The target is dynein light chain roadblock from Euteleostomi, a small accessory subunit of the dynein motor. Its binding site combines the edge of a β-sheet with hydrophobic surfaces on the sheet and the neighbouring helices, bordered by charged side chains.

Target sequence: MAEVEETIKRIQSQKGVQGIIIVNAEGIPIKSTLDNTSTVQYAANIHQLLMKARGIVRDIDPQNDLTFLRVRSKKNEIMIAPDKDYFLIVIQNPTE

The starting design is a 66-residue minibinder: MEKEEFFVDIQFNGGELEDTILASNIKDFKEIIEERYEKYKKMIPKPIRKSSLIREIYEFLKELNN

Backbone model:
Amino acid sequence: MAEVEETIKRIQSQKGVQGIIIVNAEGIPIKSTLDNTSTVQYAANIHQLLMKARGIVRDIDPQNDLTFLRVRSKKNEIMIAPDKDYFLIVIQNPTE
Amino acid sequence: MEKEEFFVDIQFNGGELEDTILASNIKDFKEIIEERYEKYKKMIPKPIRKSSLIREIYEFLKELNN
């Protein structure tokens, strides 16, 4: 518990990091540094995207797995790190 | 609605695939990903480019699993 909070603080302190969300395998947010409305919207949309990306990797090589997904727009960059029972979402505003 | 560029980077063991997608929203973006499935199967993976933030994310995942 305390180590999770310390790690979240460390990632949040990185340049341009706007938010961190931890989501379970079903797409339900279990931890967030953002307001509830943003958290739910990010979690739902990113869960769907993550499943598609996993499918792509598995189709290329069924013995491989997605390890990281990054999506960048003009507004921000979203980094998604999947793990067995959950995934970590980091939203970053790339300045400049 | 205007379309904007979305850069996507799909990483896995042994490499990454990069693409740029013109989409008006995330729903549109997801549909285009599906259409490009066959393109991604044919792409040659590139070596993963690391950053300090990506490294911190991986370290966090190790802590969360233990």

The binder's first strand pairs through its backbone with target T67, F68, R70 and R72. Its first helix lies along the target helix that carries L49, K52, I56 and D59, while its second helix covers target F68, M79 and L88 and reaches the target's N-terminal helix. Every structure and binding effect described here is computed rather than measured. Each trial makes one or two substitutions in the running best, initially the starting design, and is compared with it.

## Trial 1: N13D and F60V

Evaluating N13D with F60V suggests about the same predicted binding. In the loop after the first strand, D13 keeps the backbone hydrogen bond to target N64 but loses the side-chain one. In the second helix, valine retains target T7 and L88 but gives up V4, I11 and I22. Binder L64 now touches target V4, which may partly compensate. Neither substitution is kept.

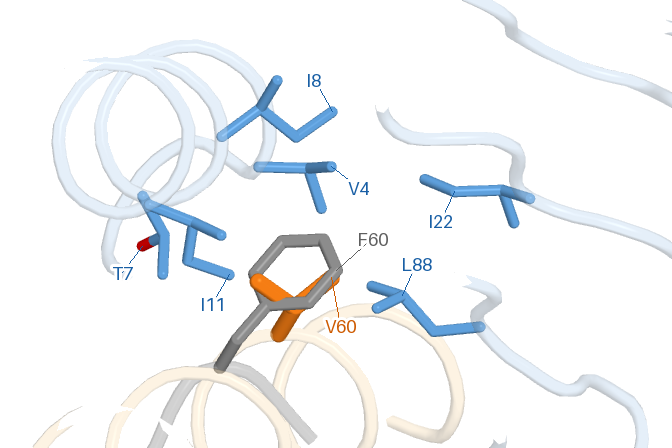
F60V with target V4, T7, I8, I11, I22 and L88, showing the old side chain in gray, the new one in orange and target residues in blue. Here and below, any dashes link polar atoms that lie close in one sampled model; the discussion ignores those that don't recur across predictions.

## Trial 2: D9E

In the D9E variant, the binder's predicted hold on the target is essentially unchanged. Either acid at this first-strand position pairs with the backbone of target R70, rests against it and forms a salt bridge. The extra methylene appears to add little in this background, and D9 stays.

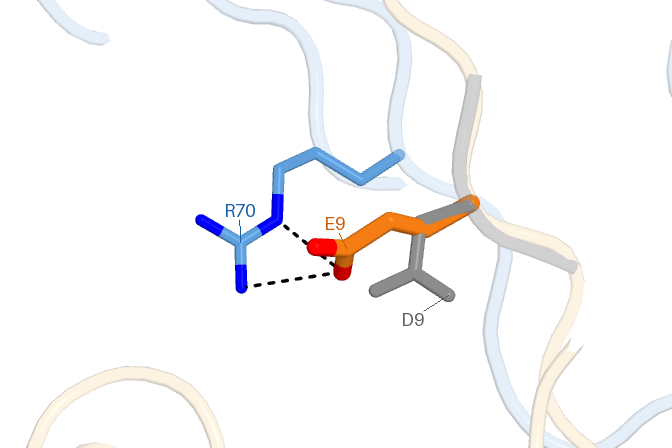
D9E beside target R70.

## Trial 3: K30R

With K30R in place, the target is predicted to be engaged about as well as by the running best. On the first helix, lysine hydrogen-bonds to target Q48 and lies against Q48, L49 and K52. Arginine adds a hydrogen bond to target N45 but leaves K52, apparently an even exchange, and is not adopted.

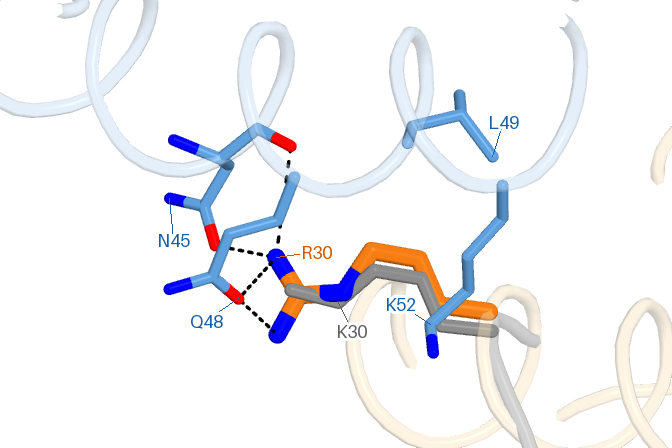
K30R with target N45, Q48, L49 and K52.

## Trial 4: Y58Q

The computed consequence of Y58Q is strengthened binding. Tyrosine on the second helix only rests against target F68, whereas glutamine keeps that contact and hydrogen-bonds to the backbone of target T67. Binder N13 also shifts its backbone bond from target N64 to D65. A flexible amide plausibly suits this polar sheet edge better than a bulky ring. Q58 enters the running best.

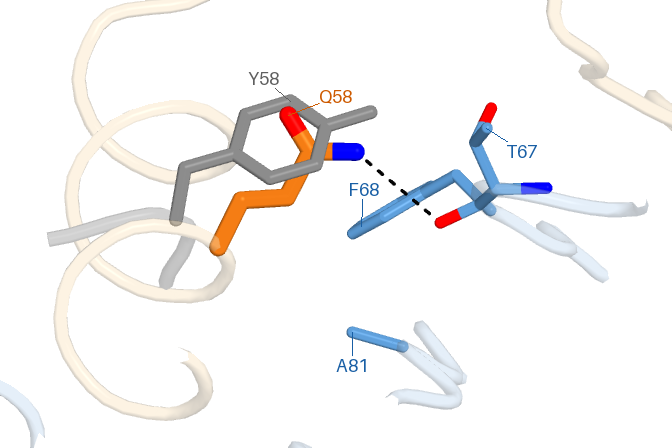
Y58Q with target T67, F68 and A81.

## Trial 5: F6E and Y40I

The F6E and Y40I double mutant looks, in prediction, like a large step backward. In the running best, first-strand F6 covers target V71 and S73, and first-helix Y40 meets target I56. The variant cannot be placed reliably, so its contacts are unknown. A charge beside a hydrophobic patch or the loss of either ring could be responsible, and the effects cannot be separated. Both substitutions are dropped.

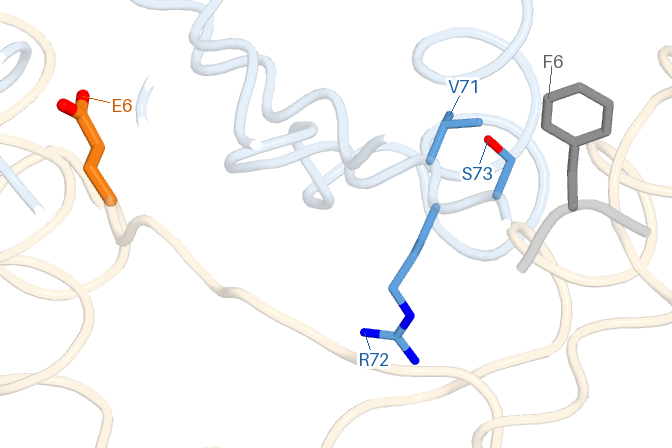
F6E with target V71, R72 and S73, the variant superimposed on the earlier design's pose.

## Trial 6: V8A

Modelling V8A suggests poorer binding to the target. This first-strand valine only grazes target L69 and R70, and alanine grazes R70 alone, so direct contacts explain little. Binder N13, however, loses its hydrogen bonds to target D65. Since β-branched residues favor strands, valine may steady the strand and the following loop. V8 is retained.

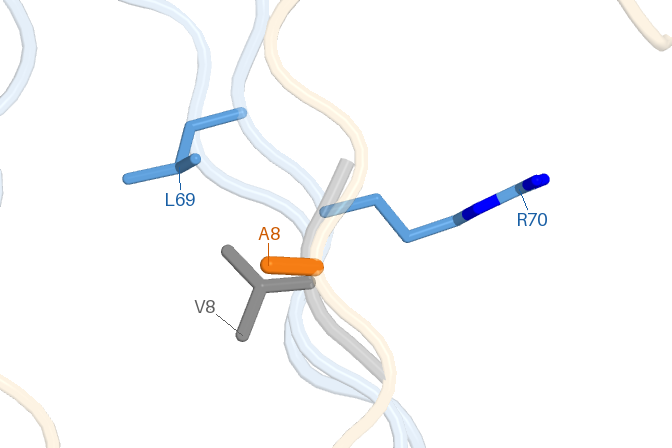
V8A near target L69 and R70.

## Trial 7: F7Y

In the F7Y variant, the modelled hold on the target is much the same. Both rings lie against target R72, and the strand pairing there persists. The tyrosine hydroxyl adds a hydrogen bond to target R70, perhaps worth little because water competes for the same groups. The running best keeps F7.

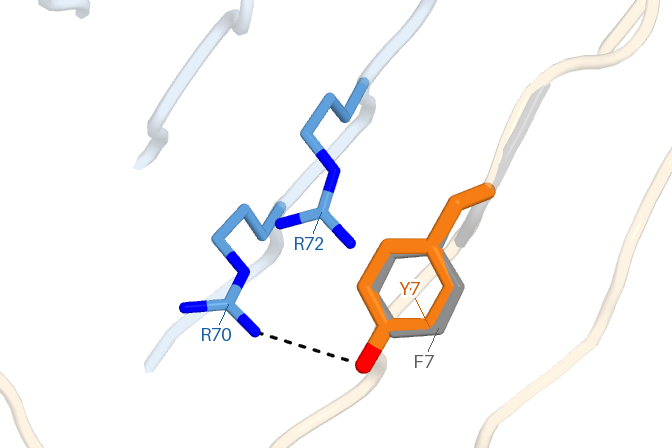
F7Y with target R70 and R72.

## Trial 8: F12N

With F12N in place, predicted engagement of the target is far worse than by the running best. At the end of the first strand, phenylalanine sits against target V57 and N64. No dependable binding geometry emerges for the asparagine variant. The ring probably acts as a hydrophobic anchor that a small polar amide cannot replace, and F12 stays.

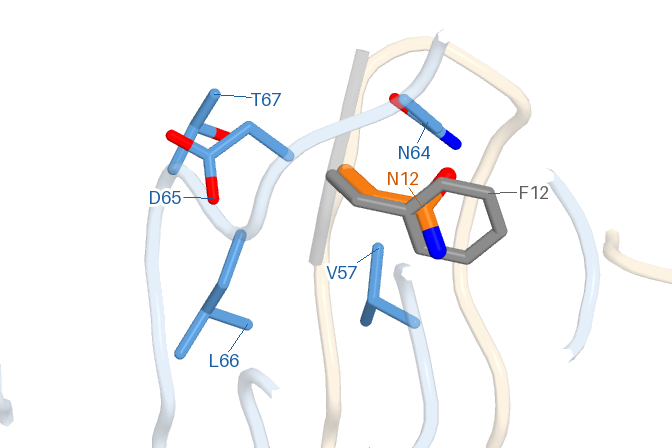
F12N with target V57, N64, D65, L66 and T67.

## Trial 9: D9Q

The expected consequence of D9Q is preserved binding. Glutamine maintains the backbone pairing with target R70 and replaces the salt bridge with a hydrogen bond and side-chain packing. These seem to offset the lost charge, but the substitution is not carried forward from this trial.

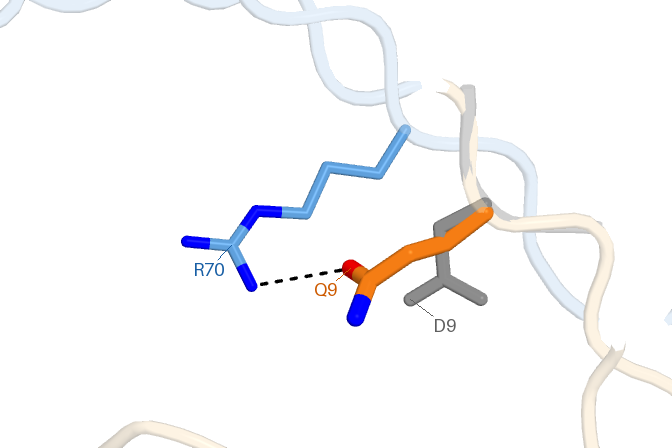
D9Q beside target R70.

## Trial 10: Q11M

The Q11M mutant looks neither better nor worse in predicted binding. Like glutamine, methionine pairs with the backbone of target T67 and F68 and leans on the F68 ring. The hydrogen bonds at this first-strand position come from the main chain, which may explain why the amide is dispensable. Q11 remains.

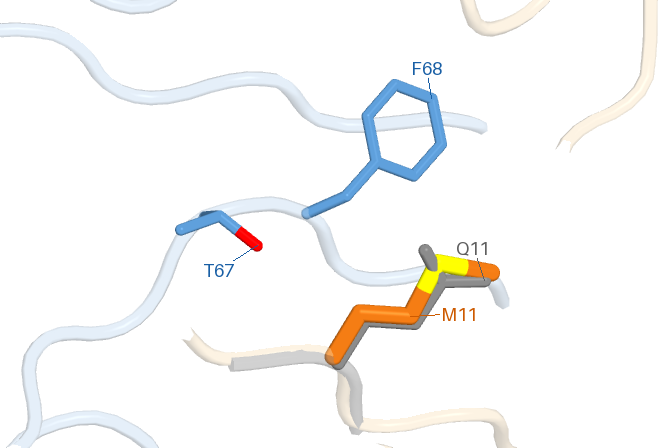
Q11M with target T67 and F68.

## Trial 11: D9Q and Y37R

Evaluating D9Q with Y37R suggests better predicted binding. Q9 again trades its salt bridge to target R70 for a hydrogen bond and packing. On the first helix, Y37 touches target I56 and D59 and hydrogen-bonds to the latter. Arginine instead forms a salt bridge with D59, lies over target G55 and bonds to its backbone. Binder I10 and F12 also gain contact with target I56 and I60, respectively.

Because D9Q alone is neutral in the same background, the gain probably comes from Y37R and its charge complementarity, although cooperation is possible. Both substitutions are carried forward.

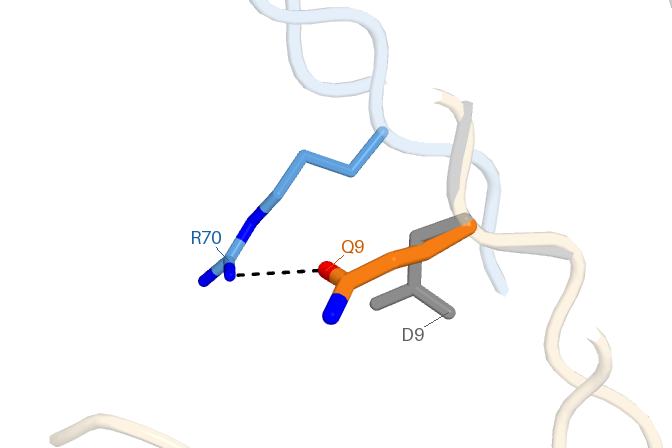
D9Q, one of this trial's substitutions, beside target R70.

## Trial 12: K30A

In the K30A variant, the computed hold on the target is about unchanged. Alanine loses the contacts with target Q48 but touches L49 and K52, while binder E34 loses its salt bridge to target K52. These polar interactions therefore appear to contribute little on balance. K30 is left in place.

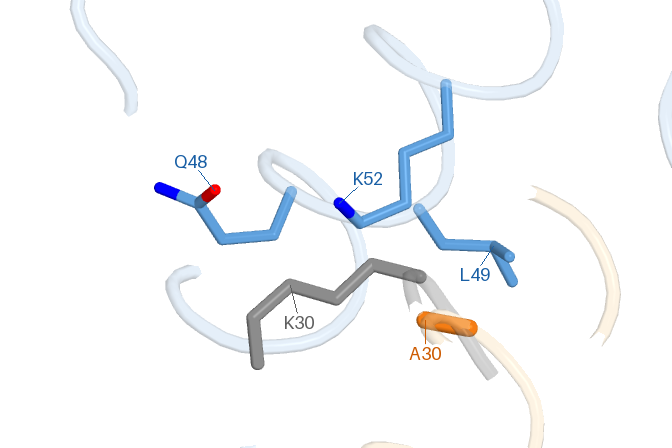
K30A with target Q48, L49 and K52.

## Trial 13: N65L

With N65L in place, the target is expected to be engaged about as well as by the running best. Near the end of the second helix, asparagine hydrogen-bonds to target D83 and D85 and touches K84 and Y86. Leucine offers only packing against target D83 and Y86, suggesting that those hydrogen bonds are replaceable. It is not adopted.

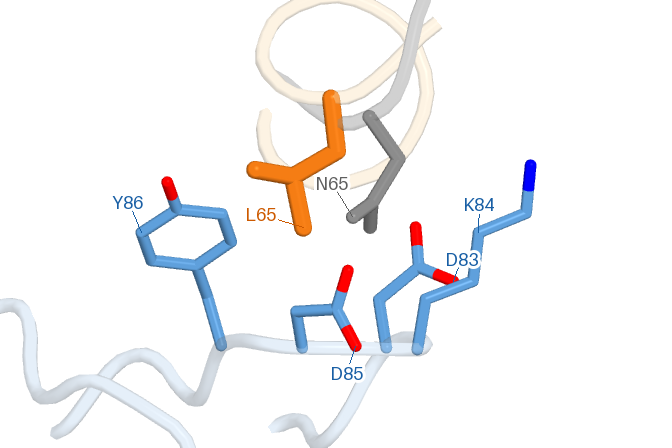
N65L with target D83, K84, D85 and Y86.

## Trial 14: K30Y

The predicted consequence of K30Y is preserved binding. Tyrosine exchanges the hydrogen bond to target Q48 for one to the backbone of N45 and spreads over target Q48, L49 and K52. With arginine, alanine and tyrosine all comparable to lysine, this position seems indifferent to size and charge. K30 stays.

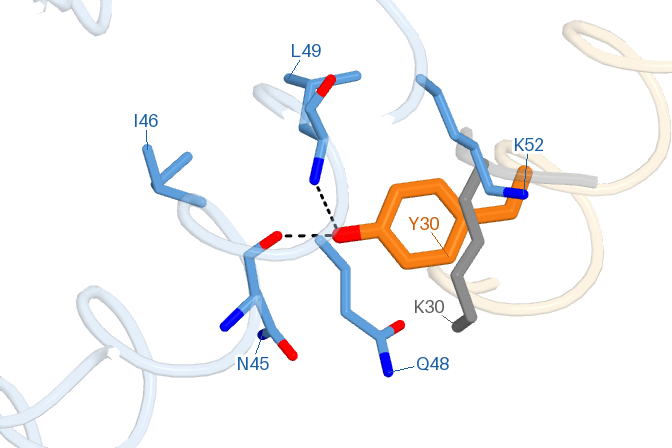
K30Y with target N45, I46, Q48, L49 and K52.

## Trial 15: I54Q

The I54Q mutant looks like an improvement in modelled binding. Both side chains reach from the second helix to target F68, and the small changes elsewhere offer no clear explanation. One possibility is that an amide is better accommodated than a branched hydrocarbon near the charge of target R70. Q54 joins the running best.

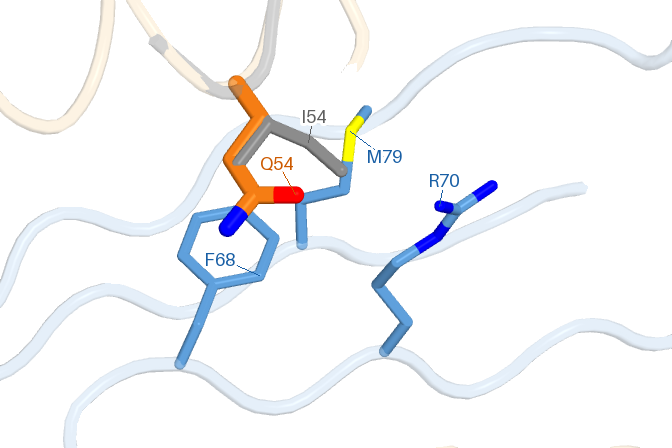
I54Q with target F68, R70 and M79.

## Trial 16: Q9E

Modelling Q9E suggests better binding to the target. Glutamate preserves the backbone pairing and packing with target R70 and turns the side-chain hydrogen bond into a salt bridge. It may combine the reach of glutamine with the charge of aspartate. Yet glutamate is no better than aspartate in trial 2, so the benefit appears to depend on intervening substitutions, possibly nearby Q54. E9 is carried forward.

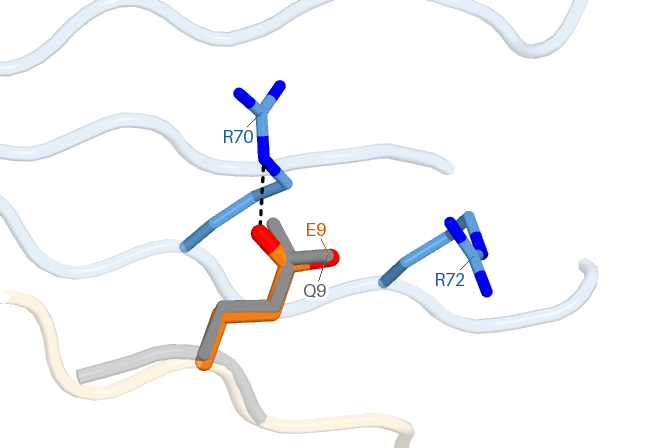
Q9E with target R70 and R72.

## Trial 17: Q54I

In the Q54I variant, the predicted hold on the target is far weaker. With E9 present, binder Q54 both touches target F68 and hydrogen-bonds to target R70. Restoring isoleucine keeps only the F68 contact. The size of the loss supports the inference that E9 and Q54 together form a polar environment for the arginine. Q54 is retained.

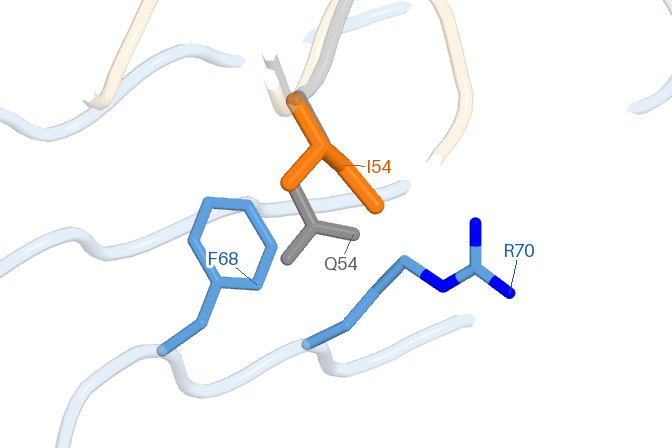
Q54I with target F68 and R70.

## Trial 18: Q11K

With Q11K in place, the target is predicted to be engaged far worse than by the running best. Lysine keeps the same contacts with target T67 and F68, so these do not explain the result. Further along the strand, binder E4 loses its salt bridge to target K75, and binder F6 leaves target V71. Since uncharged methionine is tolerated in an earlier background, a positive charge near target R70 is a plausible cause. Q11 stays.

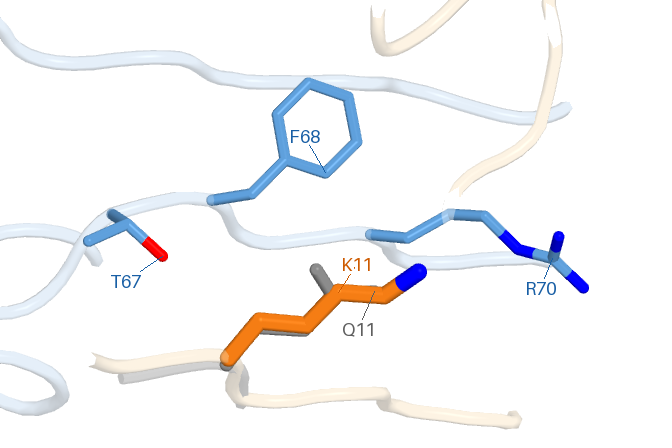
Q11K with target T67, F68 and R70.

## The final design and the target's preferences

The best design overall is that of trial 16. It differs from the start by D9E, Y37R, I54Q and Y58Q, is predicted to bind far better, and has a confidently modelled interface.

Final sequence: MEKEEFFVEIQFNGGELEDTILASNIKDFKEIIEERREKYKKMIPKPIRKSSLQREIQEFLKELNN

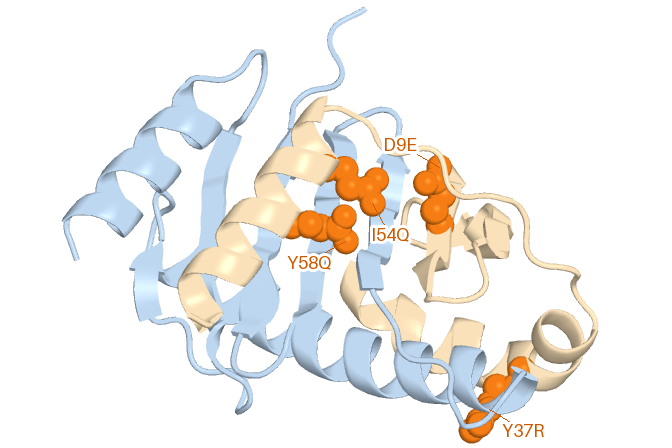
The final complex, with the target in pale blue, the binder in pale orange and side chains that differ from the start as orange spheres.

The predictions favor a binder strand paired with the target's sheet edge from T67 to R72, with valine at binder position 8 and a large hydrophobic ring at position 12 against target V57 and I60. Around that edge they favor long polar side chains: binder E9 and Q54 together at target R70, and binder Q58 at the backbone of target T67. On the first helix, arginine at position 37 complements target D59.

Binder F29, I33, I57 and L61 supply hydrophobic packing in the model, although none is tested by substitution. Binder position 30 accepts very different side chains, and F7Y, Q11M, N65L and the pairing of N13D with F60V make little predicted difference. The predictions disfavor a small polar residue at binder position 12, alanine at 8, lysine at 11, isoleucine at 54, and F6E combined with Y40I. An additional hydrogen bond is not enough by itself; the favored designs preserve the strand and its hydrophobic anchors while matching the target's charged and polar groups beside them.